# A nanobody against bacterial cytidine deaminase

Cytidine deaminase, here a bacterial form, is the enzyme that converts cytidine to uridine. The site in question lay where a helix near its N-terminus met a pair of strands, offering nonpolar side chains among charged ones.

Target sequence: MSSVCRCKVADGELVKAAVKARKLAYCPYSKYRVGAVVVGASGAVYTGANVENASFGLTVCAERIAIFKAITGGEKAIKAVYVAAKMPNPCGACRQVMAEFMRPDGKVVLISATGEGRIRRVETQTLKTLLPHAFSPAGAGL

Starting nanobody sequence: EVQLVESGGGLVQAGGSLRLSCVASGILISSTQLAWYRQPPGNERDWVATISKDLIVYADSVKGRFTVSRDNAKNTLYLQMNSLEPEDTATYYCWDENRKIWGQGTLVTVSS

Numbering runs sequentially along each chain, not by an antibody scheme. All structures and effects on binding described here were computed, and none was measured in a laboratory.

At the outset, the binder's Gln33 and Thr50 hydrogen-bonded to the backbone of the target's Val122, while its Leu55 and Val57 lay against the target's Asp11. Salt bridges joined the binder to the target's Lys16, Arg118, Arg120 and Arg121. Each variant was made from the working design, the best so far, and compared with it.

## The loops facing the target strand

The first variant combined I29V, Q33T and K53P. Ile29 and Lys53 had no steady contacts, whereas Gln33 in CDR1 bonded to the backbone of the target's Val122 and Thr124. Predicted engagement was sharply reduced, and the binder could not be placed reliably. Threonine may have been too short to replace glutamine, or proline may have distorted CDR2.

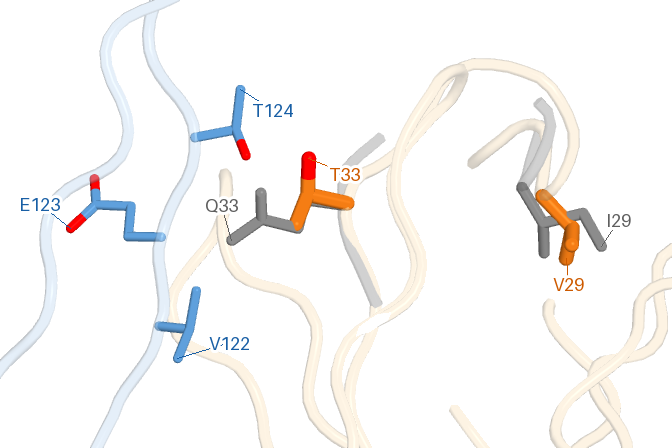
Q33T and I29V near the target's Val122, Glu123 and Thr124, with old side chains in gray, new ones in orange and target residues in blue. Throughout, dashed lines are the polar contacts of just the one model drawn; only those that persist from model to model count as bonds in the text.

S52I, V57I and E97H came next. Ser52 grazed the target's Thr124, Val57 rested on its Asp11 and Val122, and Glu97 in CDR3 formed a salt bridge with its Arg121. The computed outcome was strongly negative for binding, with no well-defined complex. Added bulk in CDR2 and the loss of a charge were both plausible causes.

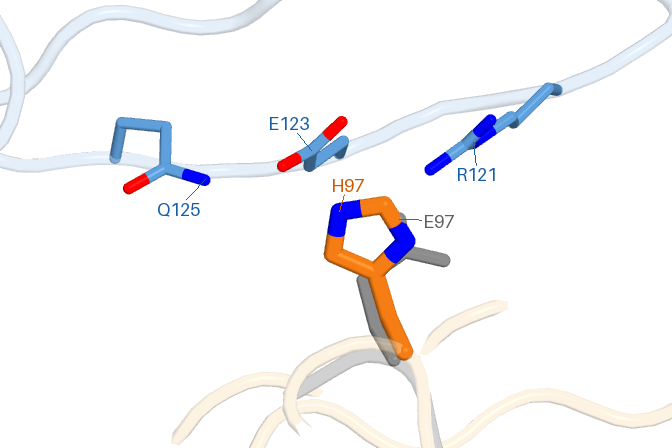
E97H beside the target's Arg121, Glu123 and Gln125.

K100N replaced a CDR3 lysine that sat near the like charge of the target's Arg121. In this variant, the binder's predicted hold was far weaker and its position uncertain. Removing a repulsion would ordinarily help, so the contacts did not explain the result.

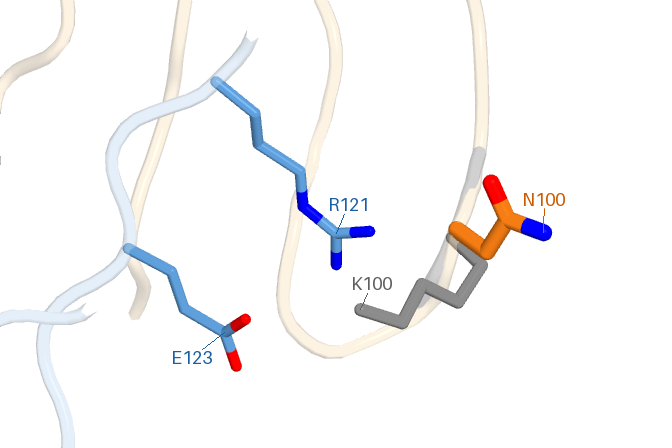
K100N near the target's Arg121 and Glu123.

S52D put an acid in place of the CDR2 serine that brushed the target's Thr124. The predicted advantage went to the working design by a wide margin, and no dependable arrangement emerged. A carboxylate is costly to shield from water, and this position may have offered it no compensating partner.

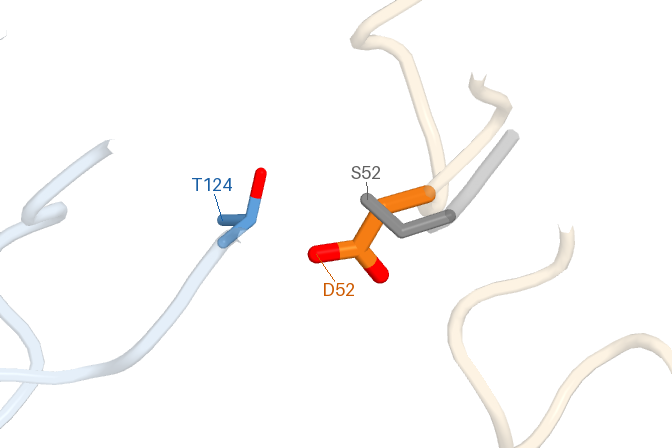
S52D beside the target's Thr124.

T50L changed the CDR2 threonine that touched the target's Val122 and bonded to its backbone. Modelled engagement fell steeply, leaving no trustworthy complex. Leucine lacks the hydroxyl and branches farther from the backbone, so its shape may have fitted poorly among these neighbours.

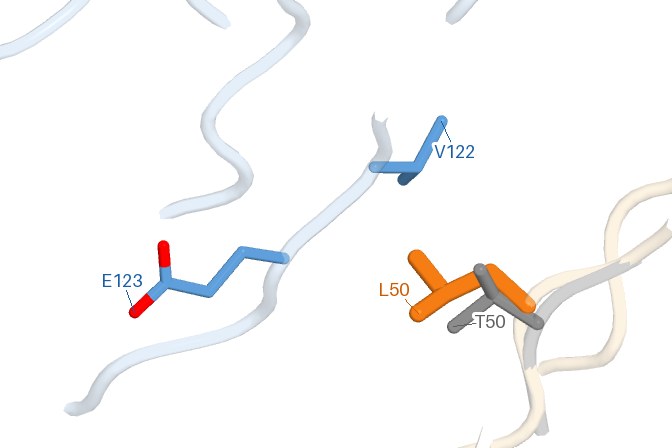
T50L near the target's Val122 and Glu123.

## CDR2 and the surface around Asp11

I56L altered a residue that only skimmed the target's Asp11. The computed outcome was positive for binding, and the variant became the working design. Leu56 made a backbone hydrogen bond to Asp11, and the adjacent Leu55 gained contact with the target's Thr124, although the binder's Glu44 lost its salt bridge to Arg118. Since the new bond used the backbone, the mutation probably acted by letting the loop settle differently.

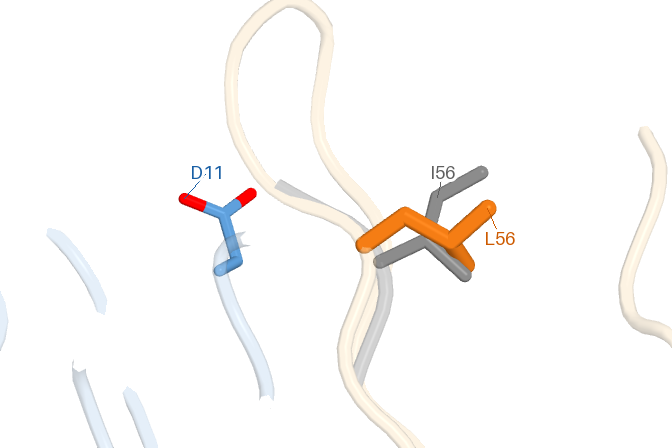
I56L beside the target's Asp11.

Q33H, T50I and D54S were then tried together. Gln33 bonded to the backbone of the target's Thr124, Thr50 to that of Val122, and Asp54 used its own backbone to bond to the target's Lys107. The binder's modelled hold was much weaker, with no settled placement. Three hydrogen-bonding positions had changed at once, and none could be blamed individually.

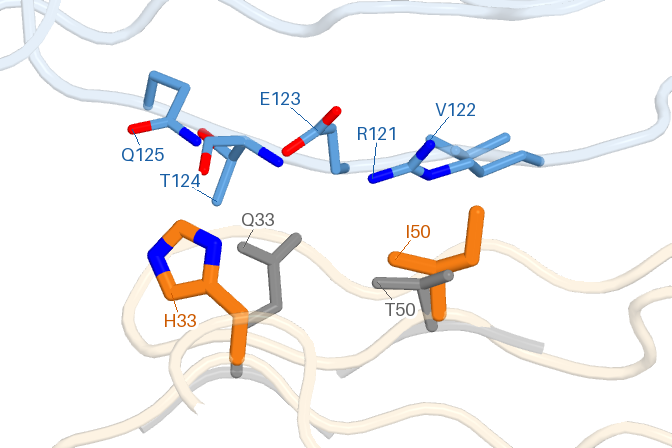
Q33H and T50I along the target's strand from Arg121 to Gln125.

L55V shortened a side chain that lay against the target's Asp11, Val109 and Thr124. The prediction heavily favored the working design and gave no reliable complex for the variant. Valine is just one carbon smaller, but it probably could not reach far enough to cover this patch.

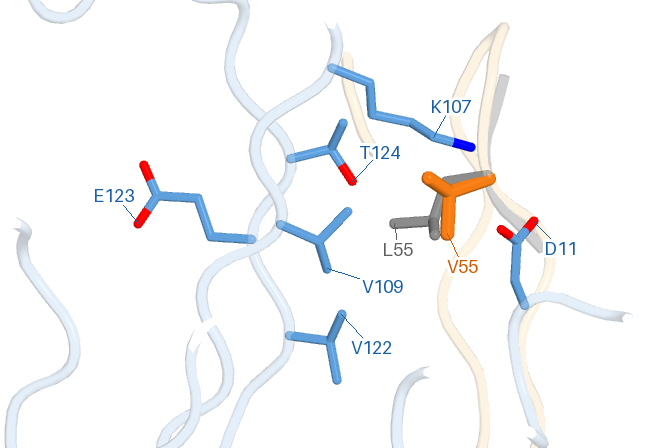
L55V among the target's Asp11, Lys107, Val109, Val122 and Thr124.

## Side chains around Arg121 and Val122

S52T, E97Y and K100Y changed the serine near the target's Thr124 and both charged residues facing its Arg121. Predicted engagement was greatly reduced, and the binder's position was unresolved. The salt bridge from Glu97 was no longer possible, and two aromatic rings may have crowded CDR3, though the threonine could also have contributed.

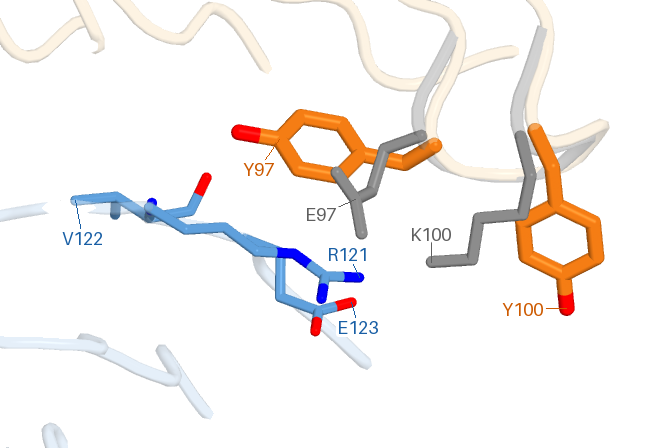
E97Y and K100Y near the target's Arg121, Val122 and Glu123.

Another variant joined Q33T, L56I and N98P. Gln33 touched the target's Glu123 and Thr124, Leu56 bonded to its Asp11, and Asn98 had no lasting contact. The computed outcome was decidedly negative, with no credible docking. Ile56 had been compatible with the starting complex, so suspicion fell more on the shortened residue 33 or the proline in CDR3.

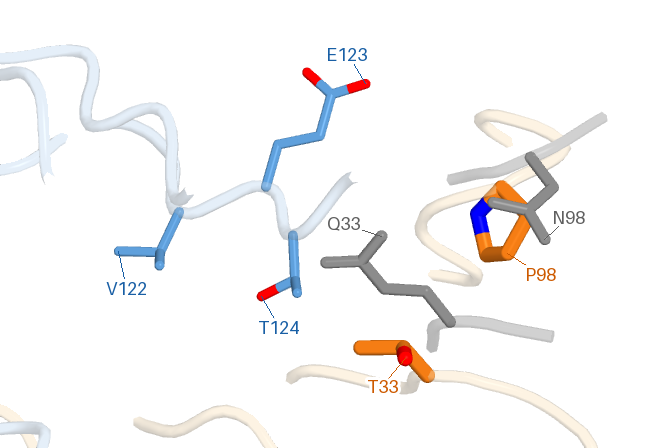
Q33T and N98P, with the target's Val122, Glu123 and Thr124.

T50M, L56K and K100D replaced the residues that bonded to the target's Val122 and Asp11, along with the lysine near its Arg121. The predicted hold was far weaker, and no definite complex formed. Both new charges looked complementary to their target neighbours, but any benefit was evidently too small to carry the combination.

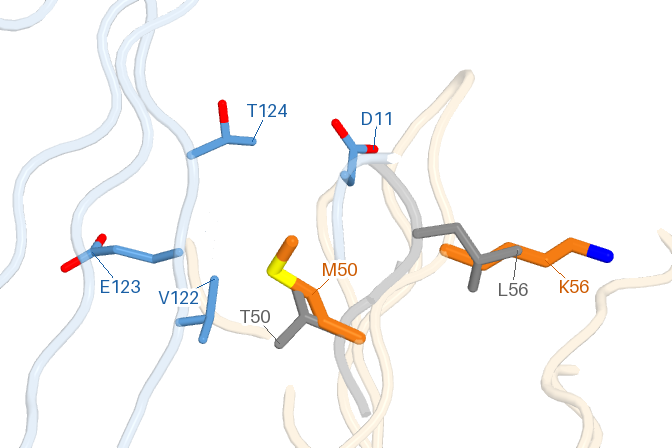
T50M and L56K, with the target's Asp11, Val122, Glu123 and Thr124.

Q33V, D54Y and L55Y altered the glutamine on the target's strand, the aspartate against its Lys107 and the leucine over its Val109. The modelled advantage lay overwhelmingly with the working design, and the variant found no consistent position. Valine cannot make glutamine's side-chain hydrogen bonds, and adjacent tyrosines may have been too bulky for the CDR2 turn.

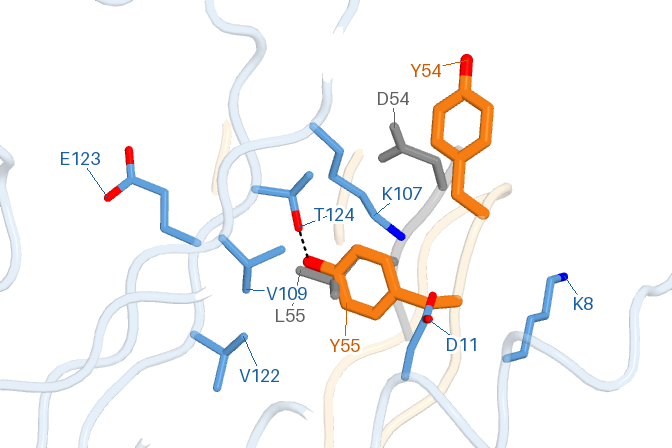
L55Y and D54Y near the target's Lys8, Asp11, Lys107, Val109 and Val122.

## Between the helix and the strand

T50I, L55I and L56I placed three isoleucines in CDR2. Thr50 had bonded to the target's Val122, Leu55 had covered its Asp11, Val109 and Thr124, and Leu56 had bonded to Asp11. Predicted engagement improved, and this variant became the working design.

The binder shifted on the target. Ile50 now lay against Ile119, Ile55 met Asp11, Val109 and Val122, and the restored Ile56 merely brushed Gly12. The binder's Gln33 moved along the strand, leaving Glu123 and Thr124 to bond with the backbone of Arg120 and Val122 and rest on Arg121. Nonpolar packing in this new register probably made up for the lost hydrogen bonds. No single mutation could be credited, and T50I had earlier belonged to a much poorer variant with different partners.

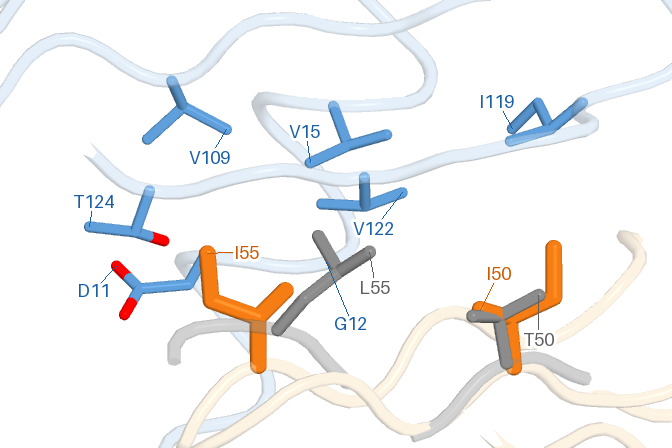
L55I and T50I, with the old binder laid onto the new pose, near the target's Asp11, Val109, Ile119 and Val122.

S52A, Y58I and N98Y followed. In the shifted complex, Ser52 bonded to the backbone of the target's Val122, the backbone of Tyr58 bonded to its Lys16, and Asn98 bonded to its Arg121. The computed outcome was positive for binding, and all three mutations were carried forward.

Ala52 stayed against Val122 without the hydrogen bond, Ile58 kept the backbone bond to Lys16, and Tyr98 packed against Arg121. The binder's Asp60 also came near the like charge of the target's Glu13. An aromatic ring suits the flat, cationic end of arginine, and alanine suits a close approach to valine, but these possible gains were not tested separately.

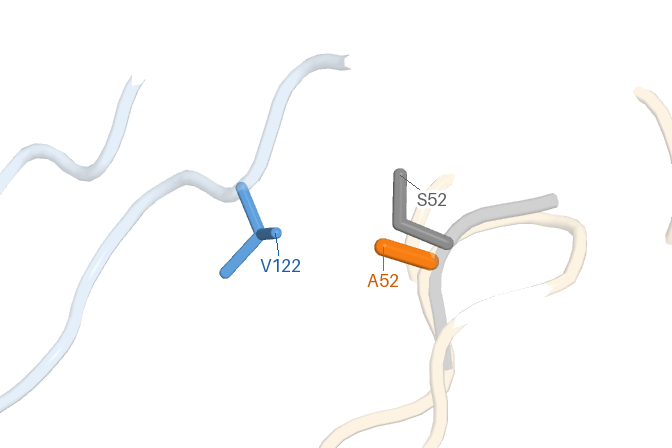
S52A beside the target's Val122.

E97Q neutralized the glutamate that now lay against the target's Arg120 and Arg121. The binder's predicted hold was much weaker, and its placement became unreliable. Glutamine is nearly the same size, so attraction between the acid and the two arginines probably mattered even without a defined salt bridge.

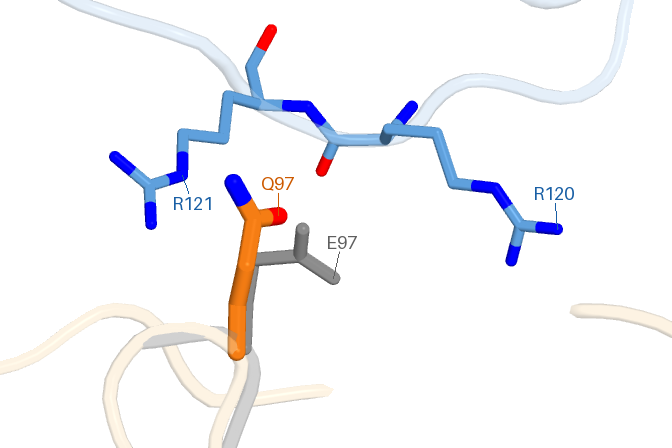
E97Q beside the target's Arg120 and Arg121.

## The interface as a whole

The best design carried T50I, S52A, L55I, Y58I and N98Y. It was predicted to bind far better than the starting nanobody, with a confidently modelled interface.

Final sequence: EVQLVESGGGLVQAGGSLRLSCVASGILISSTQLAWYRQPPGNERDWVAIIAKDIIVIADSVKGRFTVSRDNAKNTLYLQMNSLEPEDTATYYCWDEYRKIWGQGTLVTVSS

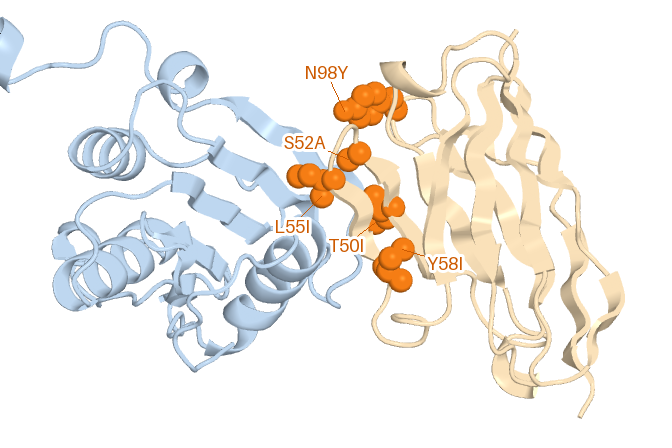
The final complex, with the target in pale blue, the binder in pale orange and side chains that differ from the start as orange spheres.

The predictions favored an aliphatic CDR2 surface spanning the target's helix and strands. The binder's Ile50 and framework Trp47 met Ile119, Ala52 met Val122, Ile55 covered Asp11, Val109 and Val122, and Val57 lay against Gly12, Val15 and Lys16. Gln33, a long polar side chain, bonded to the strand's exposed backbone, and every combination that replaced it fared poorly.

Around this core, the predictions favored an acid at binder position 97 facing the target's Arg120 and Arg121, and accommodated an aromatic ring at 98. Framework charges completed the rim, with Asp46 paired to the target's Arg118, Asp60 to its Lys16 and Lys20, and Lys63 to its Glu13.

The clearest changes to avoid were those tested alone: leucine at 50, aspartate at 52, valine at 55, glutamine at 97 and asparagine at 100. All but E97Q were assessed before the binder shifted, so those warnings may depend on the earlier fit. Among the nonpolar residues, the predictions favored particular lengths and shapes over hydrophobicity alone.